# Shaping a minibinder for a bacterial ABM domain

A phenylalanine sits on a helix of our target, a bacterial ABM domain-containing protein, offering its aromatic ring to a partner. From that helix, the binding site runs through a short loop into a strand. Facing it is a helical minibinder of 81 residues.

Target sequence: MARIVVAGIVEFAPEVRDEALIKGKELIEGAYTEKGCIHYLWTADLNHPGRVVVYEEWECADDLEAHLKGEWYRNMFGHLAQFNIVGAETNKFRIDRKEPVYGKDGIATAYFTDENT

Starting binder: SELTEEEKSQEFMVWLFAPISKALSQEAKDLSSEAKQEIGMELWDLMKELRAAGIEKEEALEILYEAKDELQEKYREIEAQ

In silico complex, binder last:
Amino acid sequence: MARIVVAGIVEFAPEVRDEALIKGKELIEGAYTEKGCIHYLWTADLNHPGRVVVYEEWECADDLEAHLKGEWYRNMFGHLAQFNIVGAETNKFRIDRKEPVYGKDGIATAYFTDENT
Amino acid sequence: SELTEEEKSQEFMVWLFAPISKALSQEAKDLSSEAKQEIGMELWDLMKELRAAGIEKEEALEILYEAKDELQEKYREIEAQ
């Protein structure tokens, strides 16, 4: 099954963004204990007060589905509901290929190795 | 058509989250963080039930406000003991 990335933004009222993240630490740590969780990041965007950038990576869709039906996901919404959320946009991406941004020569390239053969 | 059904669902959930989270944050300052988190989880469960039942967003919001008030009162009574 294909690797899944979840990425997007959640907007809070600027004055509560940091508190929401700091007090949500155990929920992030809990998600990392789940089967197939590779990354689970909720990070402050220093250039946009109130904005949180979300990045998650899951081994497969079944593992993400279990998370979305699990207690850590449910507890996250309970936690967030006590803070003023003003917007959100999160999407899932089905990944068929992942390569380092640097090639074997150490130079950054946008091209995947299978596109040049 | 500008939005897929999935995008409409995301906008629906955000439309409900914003006013509910604002109201809870403003009205329940006297409650512990633990109580507010429990209220949030119960409202999230209710929101999913309302979406599954096909309730329109405006009616869903009214139902959620009533549930919020009842839950706030419940937890105020619990924490007063």

Every structure and every effect on binding described here is computed, not measured.

Initially, the binder's first helix lies along the target's strand and loop and reaches that ring, Phe77. Its second helix lies against the target's helix. Each mutant is compared with the working design, the best binder so far, and all substitutions are in the binder.

## 1. Ser21 to Phe, Met41 to Tyr

Problem: What happens with a new aromatic ring on each helix, Ser21 to Phe and Met41 to Tyr?

Solution: The mutant ranks far lower and is dropped. Ser21 was hydrogen-bonded to the backbone of target Phe83 and Ile85, while Met41 lay across target Arg74, Asn75 and Gly78. The mutant cannot be placed reliably, perhaps because one or both rings crowd these sites.

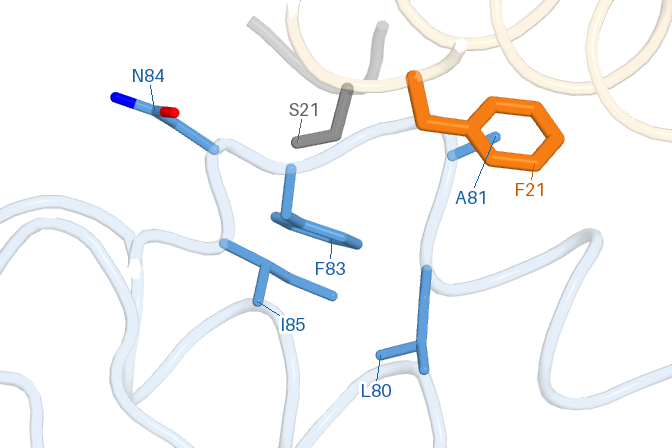
Ser21 to Phe near target Ala81, Phe83 and Ile85, with the old side chain gray, the new one orange and target residues blue. These views use one predicted model apiece and draw its polar contacts as dashes; the description keeps to bonds found in a majority of the models.

## 2. Phe17 to Tyr

Problem: How does adding a hydroxyl on the first helix, Phe17 to Tyr, affect the design?

Solution: It is computed to be unfavorable, so Phe17 stays. The original ring rests against target Phe77, whereas the tyrosine version has no dependable binding geometry. Burying a polar group in this nonpolar patch probably carries a cost.

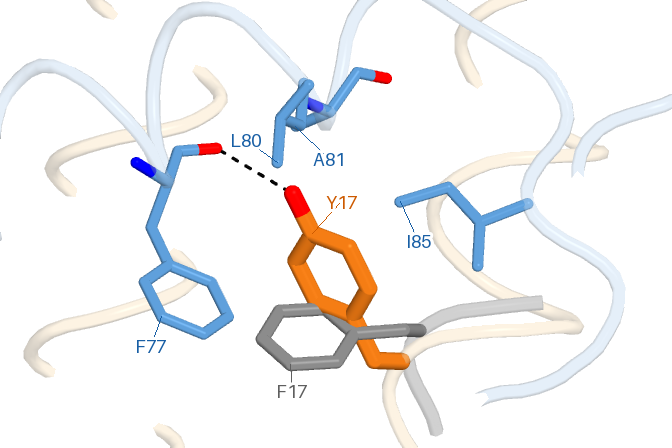
Phe17 to Tyr beside target Phe77, Leu80, Ala81 and Ile85.

## 3. Glu42 to Pro

Problem: What does Glu42 to Pro do in the second helix?

Solution: The design ranks lower and is discarded. Glu42 has no lasting contact with the target, yet the binder's placement becomes uncertain. Proline lacks the backbone hydrogen that helices use for bonding, so it may distort the segment carrying neighboring Met41.

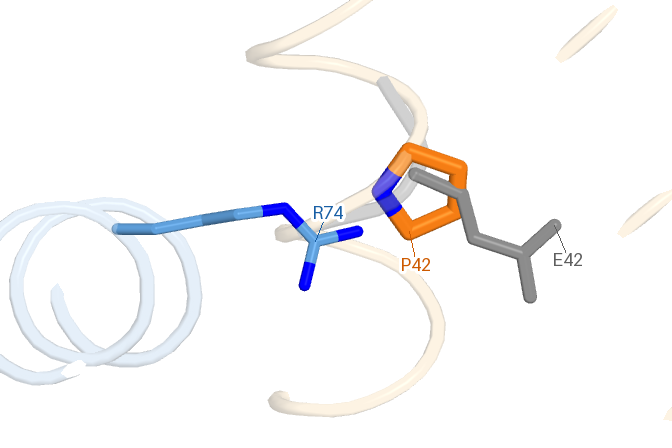
Glu42 to Pro, shown with target Arg74.

## 4. Ala18 to Val, Trp44 to Phe

Problem: What if one nonpolar side chain grows, Ala18 to Val, while another shrinks, Trp44 to Phe?

Solution: The modelled interface improves, and both substitutions are kept. On the first helix, Ala18 only grazed the target, but Val18 settles against target Ile85 and Val86. On the second, Phe44 keeps tryptophan's contact with target Phe77 and trades Arg74 for Tyr73. Better hydrophobic fit plausibly outweighs a lost hydrogen bond between binder Gln10 and target Thr90, though neither substitution can be credited alone.

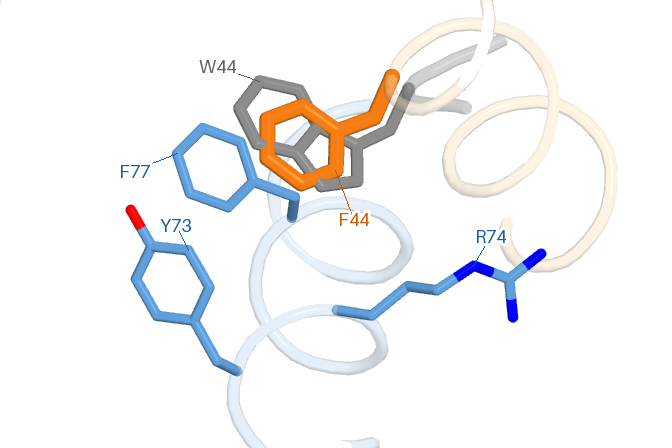
Trp44 to Phe beside target Tyr73, Arg74 and Phe77.

## 5. Lys36 to Ser, Met41 to Tyr

Problem: How does the second helix respond to Lys36 to Ser with Met41 to Tyr?

Solution: The pair is predicted to destabilize the complex severely and is rejected. Lys36 leaned on target Gln82 and Met41 covered target Gly78, but no convincing arrangement remains. Tyr41 also appeared in the first mutant, which casts suspicion on it without isolating its effect.

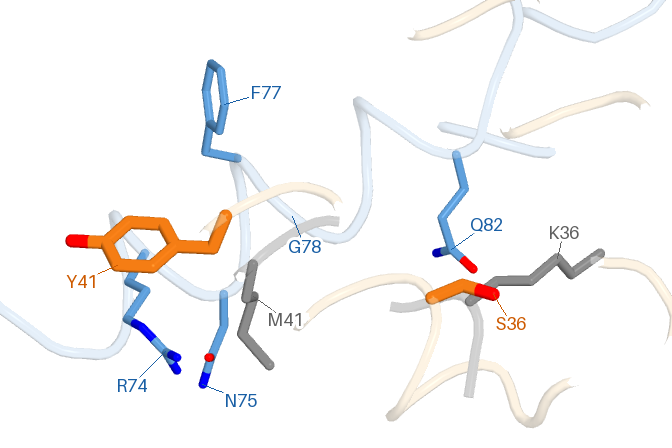
Met41 to Tyr and Lys36 to Ser near target Arg74, Asn75, Gly78 and Gln82.

## 6. Ser21 to Glu, Lys22 to Glu, Met41 to Leu

Problem: What follows from two new acids, Ser21 to Glu and Lys22 to Glu, plus Met41 to Leu?

Solution: This mutant ranks far below the working design, which stands. Ser21 and Lys22 engaged the target's loop, the latter at Asn84, and Met41 its helix. The new contacts cannot be trusted. Glutamate cannot replace serine as a hydrogen-bond donor, but the charge reversal or leucine's branching could also contribute.

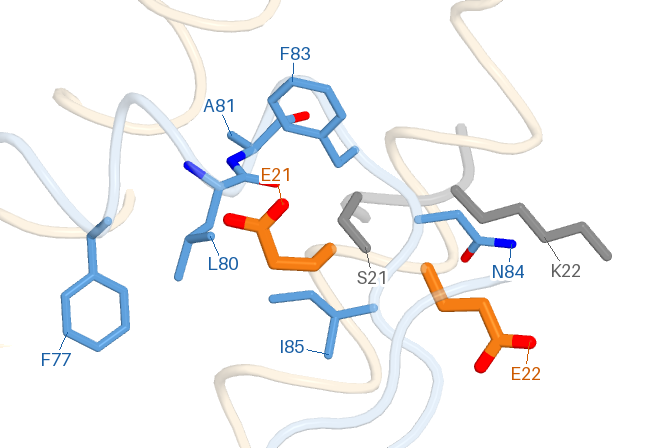
Ser21 to Glu and Lys22 to Glu beside target Phe83, Asn84 and Ile85.

## 7. Gln37 to Phe

Problem: What is the effect of replacing an amide with a ring on the second helix, Gln37 to Phe?

Solution: The modelled interface deteriorates, and the ring is not adopted. Phe37 retains glutamine's contacts with target Gly78 and His79 and adds Asn75, while binder Ser25 reaches target Asn84. However, binder Gln10, Val14 and Phe44 lose their packing against target Glu89, Gly87 and Tyr73, respectively. The ring may shift the whole binder.

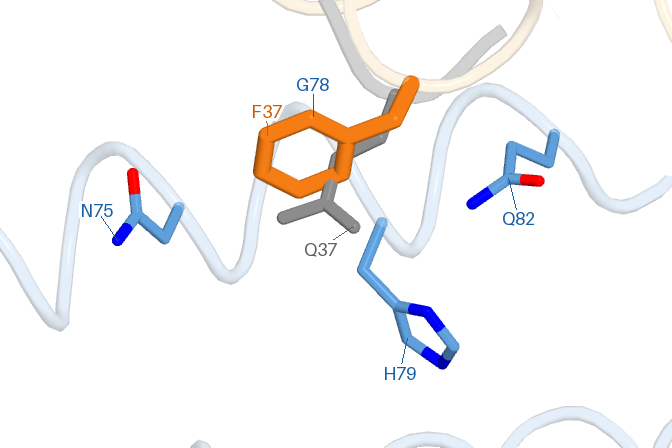
Gln37 to Phe near target Asn75, Gly78 and His79.

## 8. Glu34 to Lys, Gln37 to Ser, Met47 to Ile

Problem: How do Glu34 to Lys, Gln37 to Ser and Met47 to Ile fare together on the second helix?

Solution: They are computed to be favorable, and all join the working design. Where Gln37 rested on target Gly78 and His79, Ser37 hydrogen-bonds to the His79 backbone. Positions 34 and 47 make no consistent target contact before or after. The new bond may help, but so might changes within the binder.

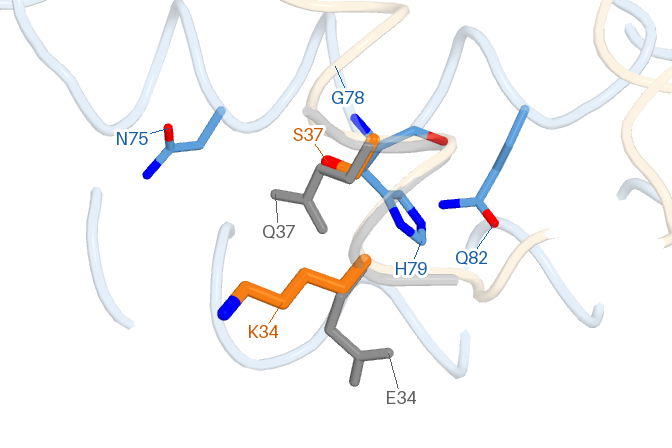
Gln37 to Ser and Glu34 to Lys with target Gly78, His79 and Gln82.

## 9. Leu16 to Asn

Problem: What does a polar substitution on the first helix, Leu16 to Asn, bring?

Solution: It ranks lower and is set aside. Neither side chain steadily touches the target, yet binder Gln10, Val14 and Asp45 lose packing against target Glu89, Gly87 and Arg74, respectively. Asparagine is polar and a poor helix former, so it may weaken the structure behind the interface.

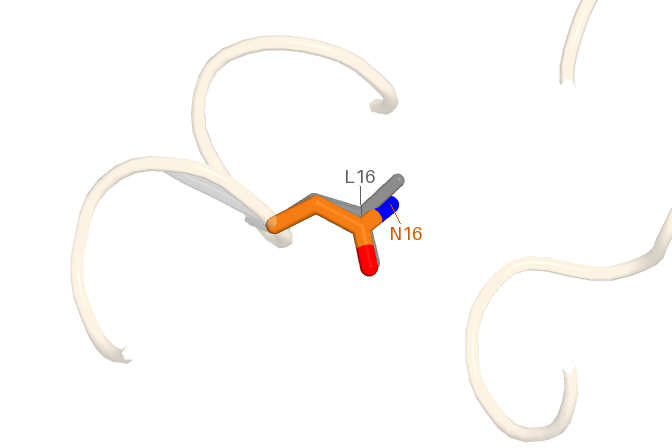
Leu16 to Asn, with no target residue close enough to draw.

## 10. Pro19 to Lys

Problem: Does replacing the first helix's proline, Pro19 to Lys, matter?

Solution: The substitution is predicted to stabilize the complex and is carried forward. Contacts do not explain this, since neither residue engages the target consistently. Restoring a backbone hydrogen-bond donor may make the helix more regular between binder Val18 and Ser21.

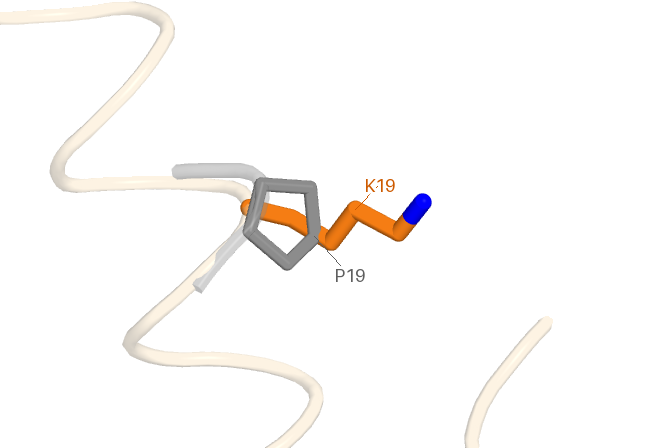
A close-up of Pro19 to Lys on the binder.

## 11. Trp15 to Phe, Ile20 to Leu

Problem: What comes of two conservative swaps on the first helix, Trp15 to Phe and Ile20 to Leu?

Solution: The mutant ranks higher and becomes the working design. Neither position holds a steady target contact, although binder Phe44 now reaches target Arg74. Leucine's greater preference for helices or the smaller ring's fit within the binder could be responsible.

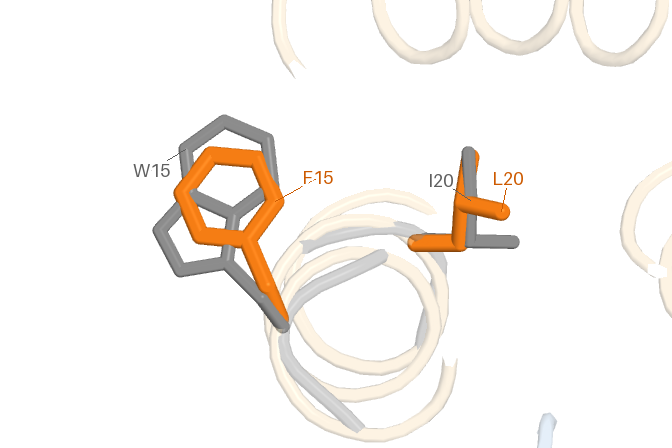
Trp15 to Phe and Ile20 to Leu, with no target residues in view.

## 12. Ser21 to Leu, Ser33 to Tyr

Problem: What happens when two serines grow, Ser21 to Leu and Ser33 to Tyr?

Solution: The result is computed to be highly unfavorable, so both serines remain. Ser21 bonded to the target's loop backbone, and Ser33, on the second helix, to target Gln82. No reliable complex emerges. Leucine's side chain cannot hydrogen-bond, and tyrosine holds its hydroxyl much farther out, so either could disrupt the fit.

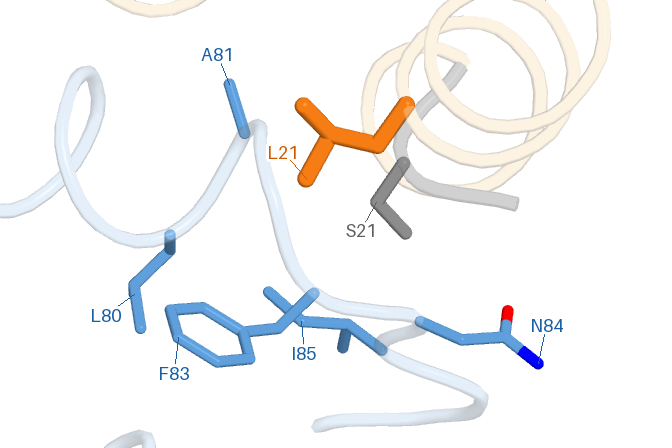
Ser21 to Leu beside target Ala81, Phe83 and Ile85.

## 13. Leu16 to Met

Problem: How does an unbranched side chain, Leu16 to Met, compare?

Solution: The modelled interface improves, and Met16 is retained. It still lacks a regular target contact, but binder Leu20 now meets target Ala81, while binder Phe44 lets go of target Arg74. Together with the asparagine result, this suggests that position 16 suits a nonpolar, helix-friendly residue that acts indirectly.

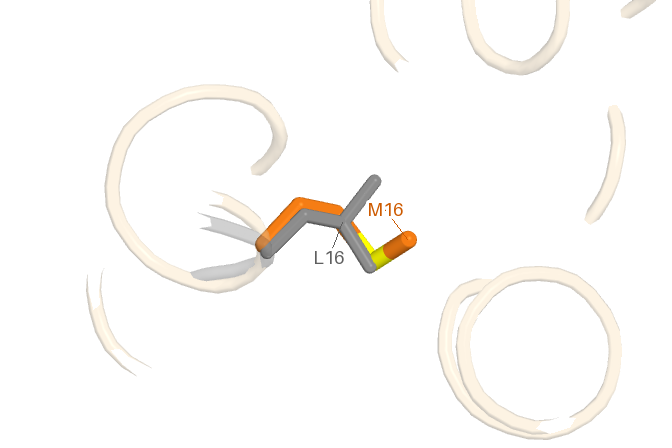
A close-up of Leu16 to Met, showing only the binder.

## 14. Ser37 to Tyr

Problem: What if the hydroxyl moves onto a ring, Ser37 to Tyr?

Solution: This is predicted to destabilize the complex, and serine stays. By now Ser37 hydrogen-bonds to target Gln82. Tyr37 instead bonds to target Asn75 and lies over Gly78 and His79, while binder Ser33 also loses its bond to Gln82. As with phenylalanine here, local packing seems to come at the expense of other interactions.

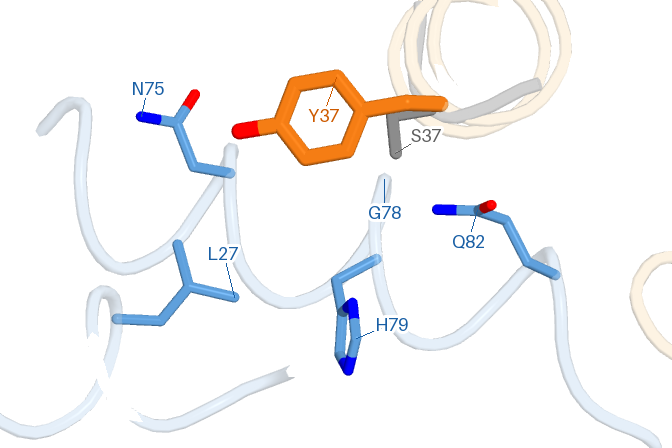
Ser37 to Tyr near target Asn75, Gly78, His79 and Gln82.

## 15. Lys22 to Arg, Phe44 to Pro

Problem: Where does Lys22 to Arg with Phe44 to Pro leave the design?

Solution: It ranks far lower, and neither substitution is kept. Lys22 touched target Asn84, and Phe44 sat against target Tyr73 and Phe77, but the mutant's position is unresolved. Arginine preserves the charge, whereas proline removes an aromatic ring and strains a helix. Proline is thus the likelier cause, though it is not tested alone.

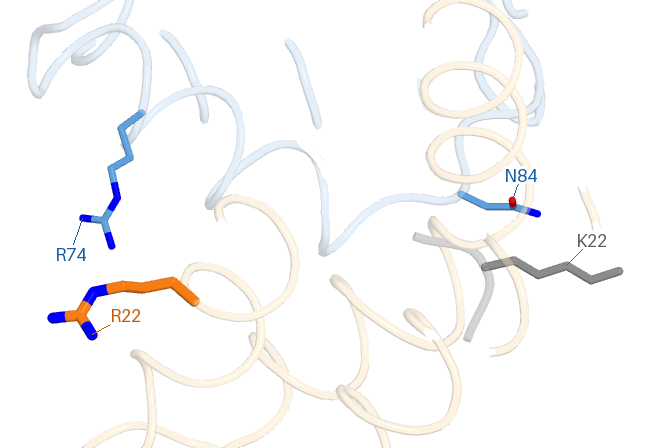
Lys22 to Arg, laid onto the earlier design's pose, with target Arg74 and Asn84.

## 16. Ser21 to Ala

Problem: What does removing just a hydroxyl, Ser21 to Ala, do?

Solution: The modelled interface deteriorates, so Ser21 is preserved. Alanine still touches target Ala81 but loses the hydrogen bonds to the backbone of Phe83 and Ile85. Binder Leu20, Lys22 and Ser37 also lose their interactions with target Ala81, Asn84 and Gln82, respectively. Small size is apparently not enough: the hydroxyl seems to hold the binder in register.

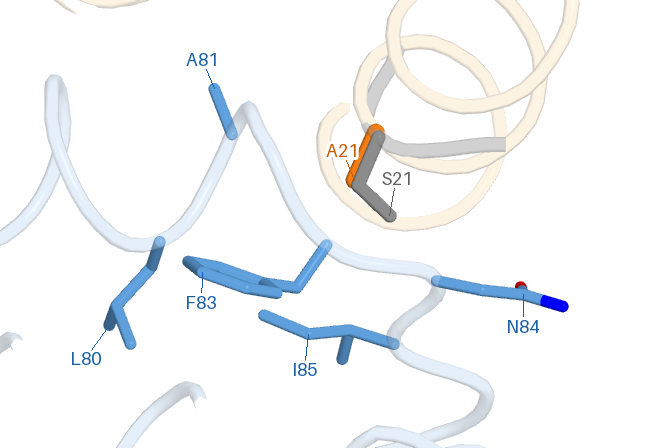
Ser21 to Ala beside target Ala81, Phe83, Asn84 and Ile85.

## 17. Phe44 to Asp

Problem: How does exchanging a ring for an acid, Phe44 to Asp, turn out?

Solution: It is computed to be strongly unfavorable and is discarded. Phe44 nestled against target Tyr73 and Phe77, and without it the binder finds no credible placement. Although target Arg74 is nearby, a short, charged side chain probably cannot replace that aromatic packing.

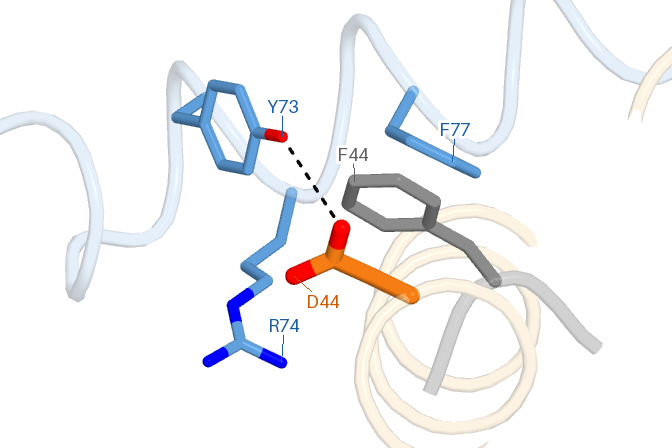
Phe44 to Asp beside target Tyr73, Arg74 and Phe77.

## The final design

The best design overall is mutant 13, which ranks far higher than the start and has a confidently predicted interface. It carries Trp15 to Phe, Leu16 to Met, Ala18 to Val, Pro19 to Lys, Ile20 to Leu, Glu34 to Lys, Gln37 to Ser, Trp44 to Phe and Met47 to Ile.

Final sequence: SELTEEEKSQEFMVFMFVKLSKALSQEAKDLSSKAKSEIGMELFDLIKELRAAGIEKEEALEILYEAKDELQEKYREIEAQ

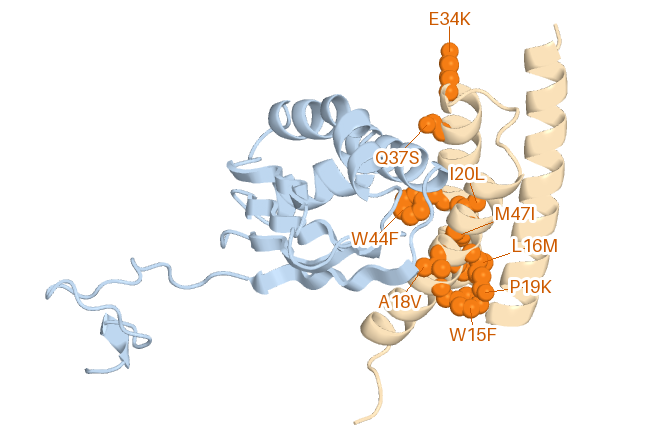
The final complex, with the target pale blue, the binder pale orange and side chains that differ from the start as orange spheres.

## What this target wants

The predictions favor a nonpolar center, with binder Phe17 and Phe44 against target Phe77, and binder Val18 against target Ile85 and Val86. Flexible Met41 covers the target's helix. Every mutant replacing it ranks far lower, though always with other substitutions present.

Around that center, they favor small hydrogen-bonding side chains: Ser21 for the target's loop backbone and, less conclusively, Ser33 and Ser37 for target Gln82. Binder Gln10 and Val14 line the target's strand, and binder Asp45 forms a salt bridge with target Arg74, but alternatives there are untested.

Behind the interface, the models prefer helix-friendly residues, including a nonpolar one at position 16. They argue against proline within the helices, aromatic rings at 37, added polarity at 17 or 44, and giving up the serine at 21.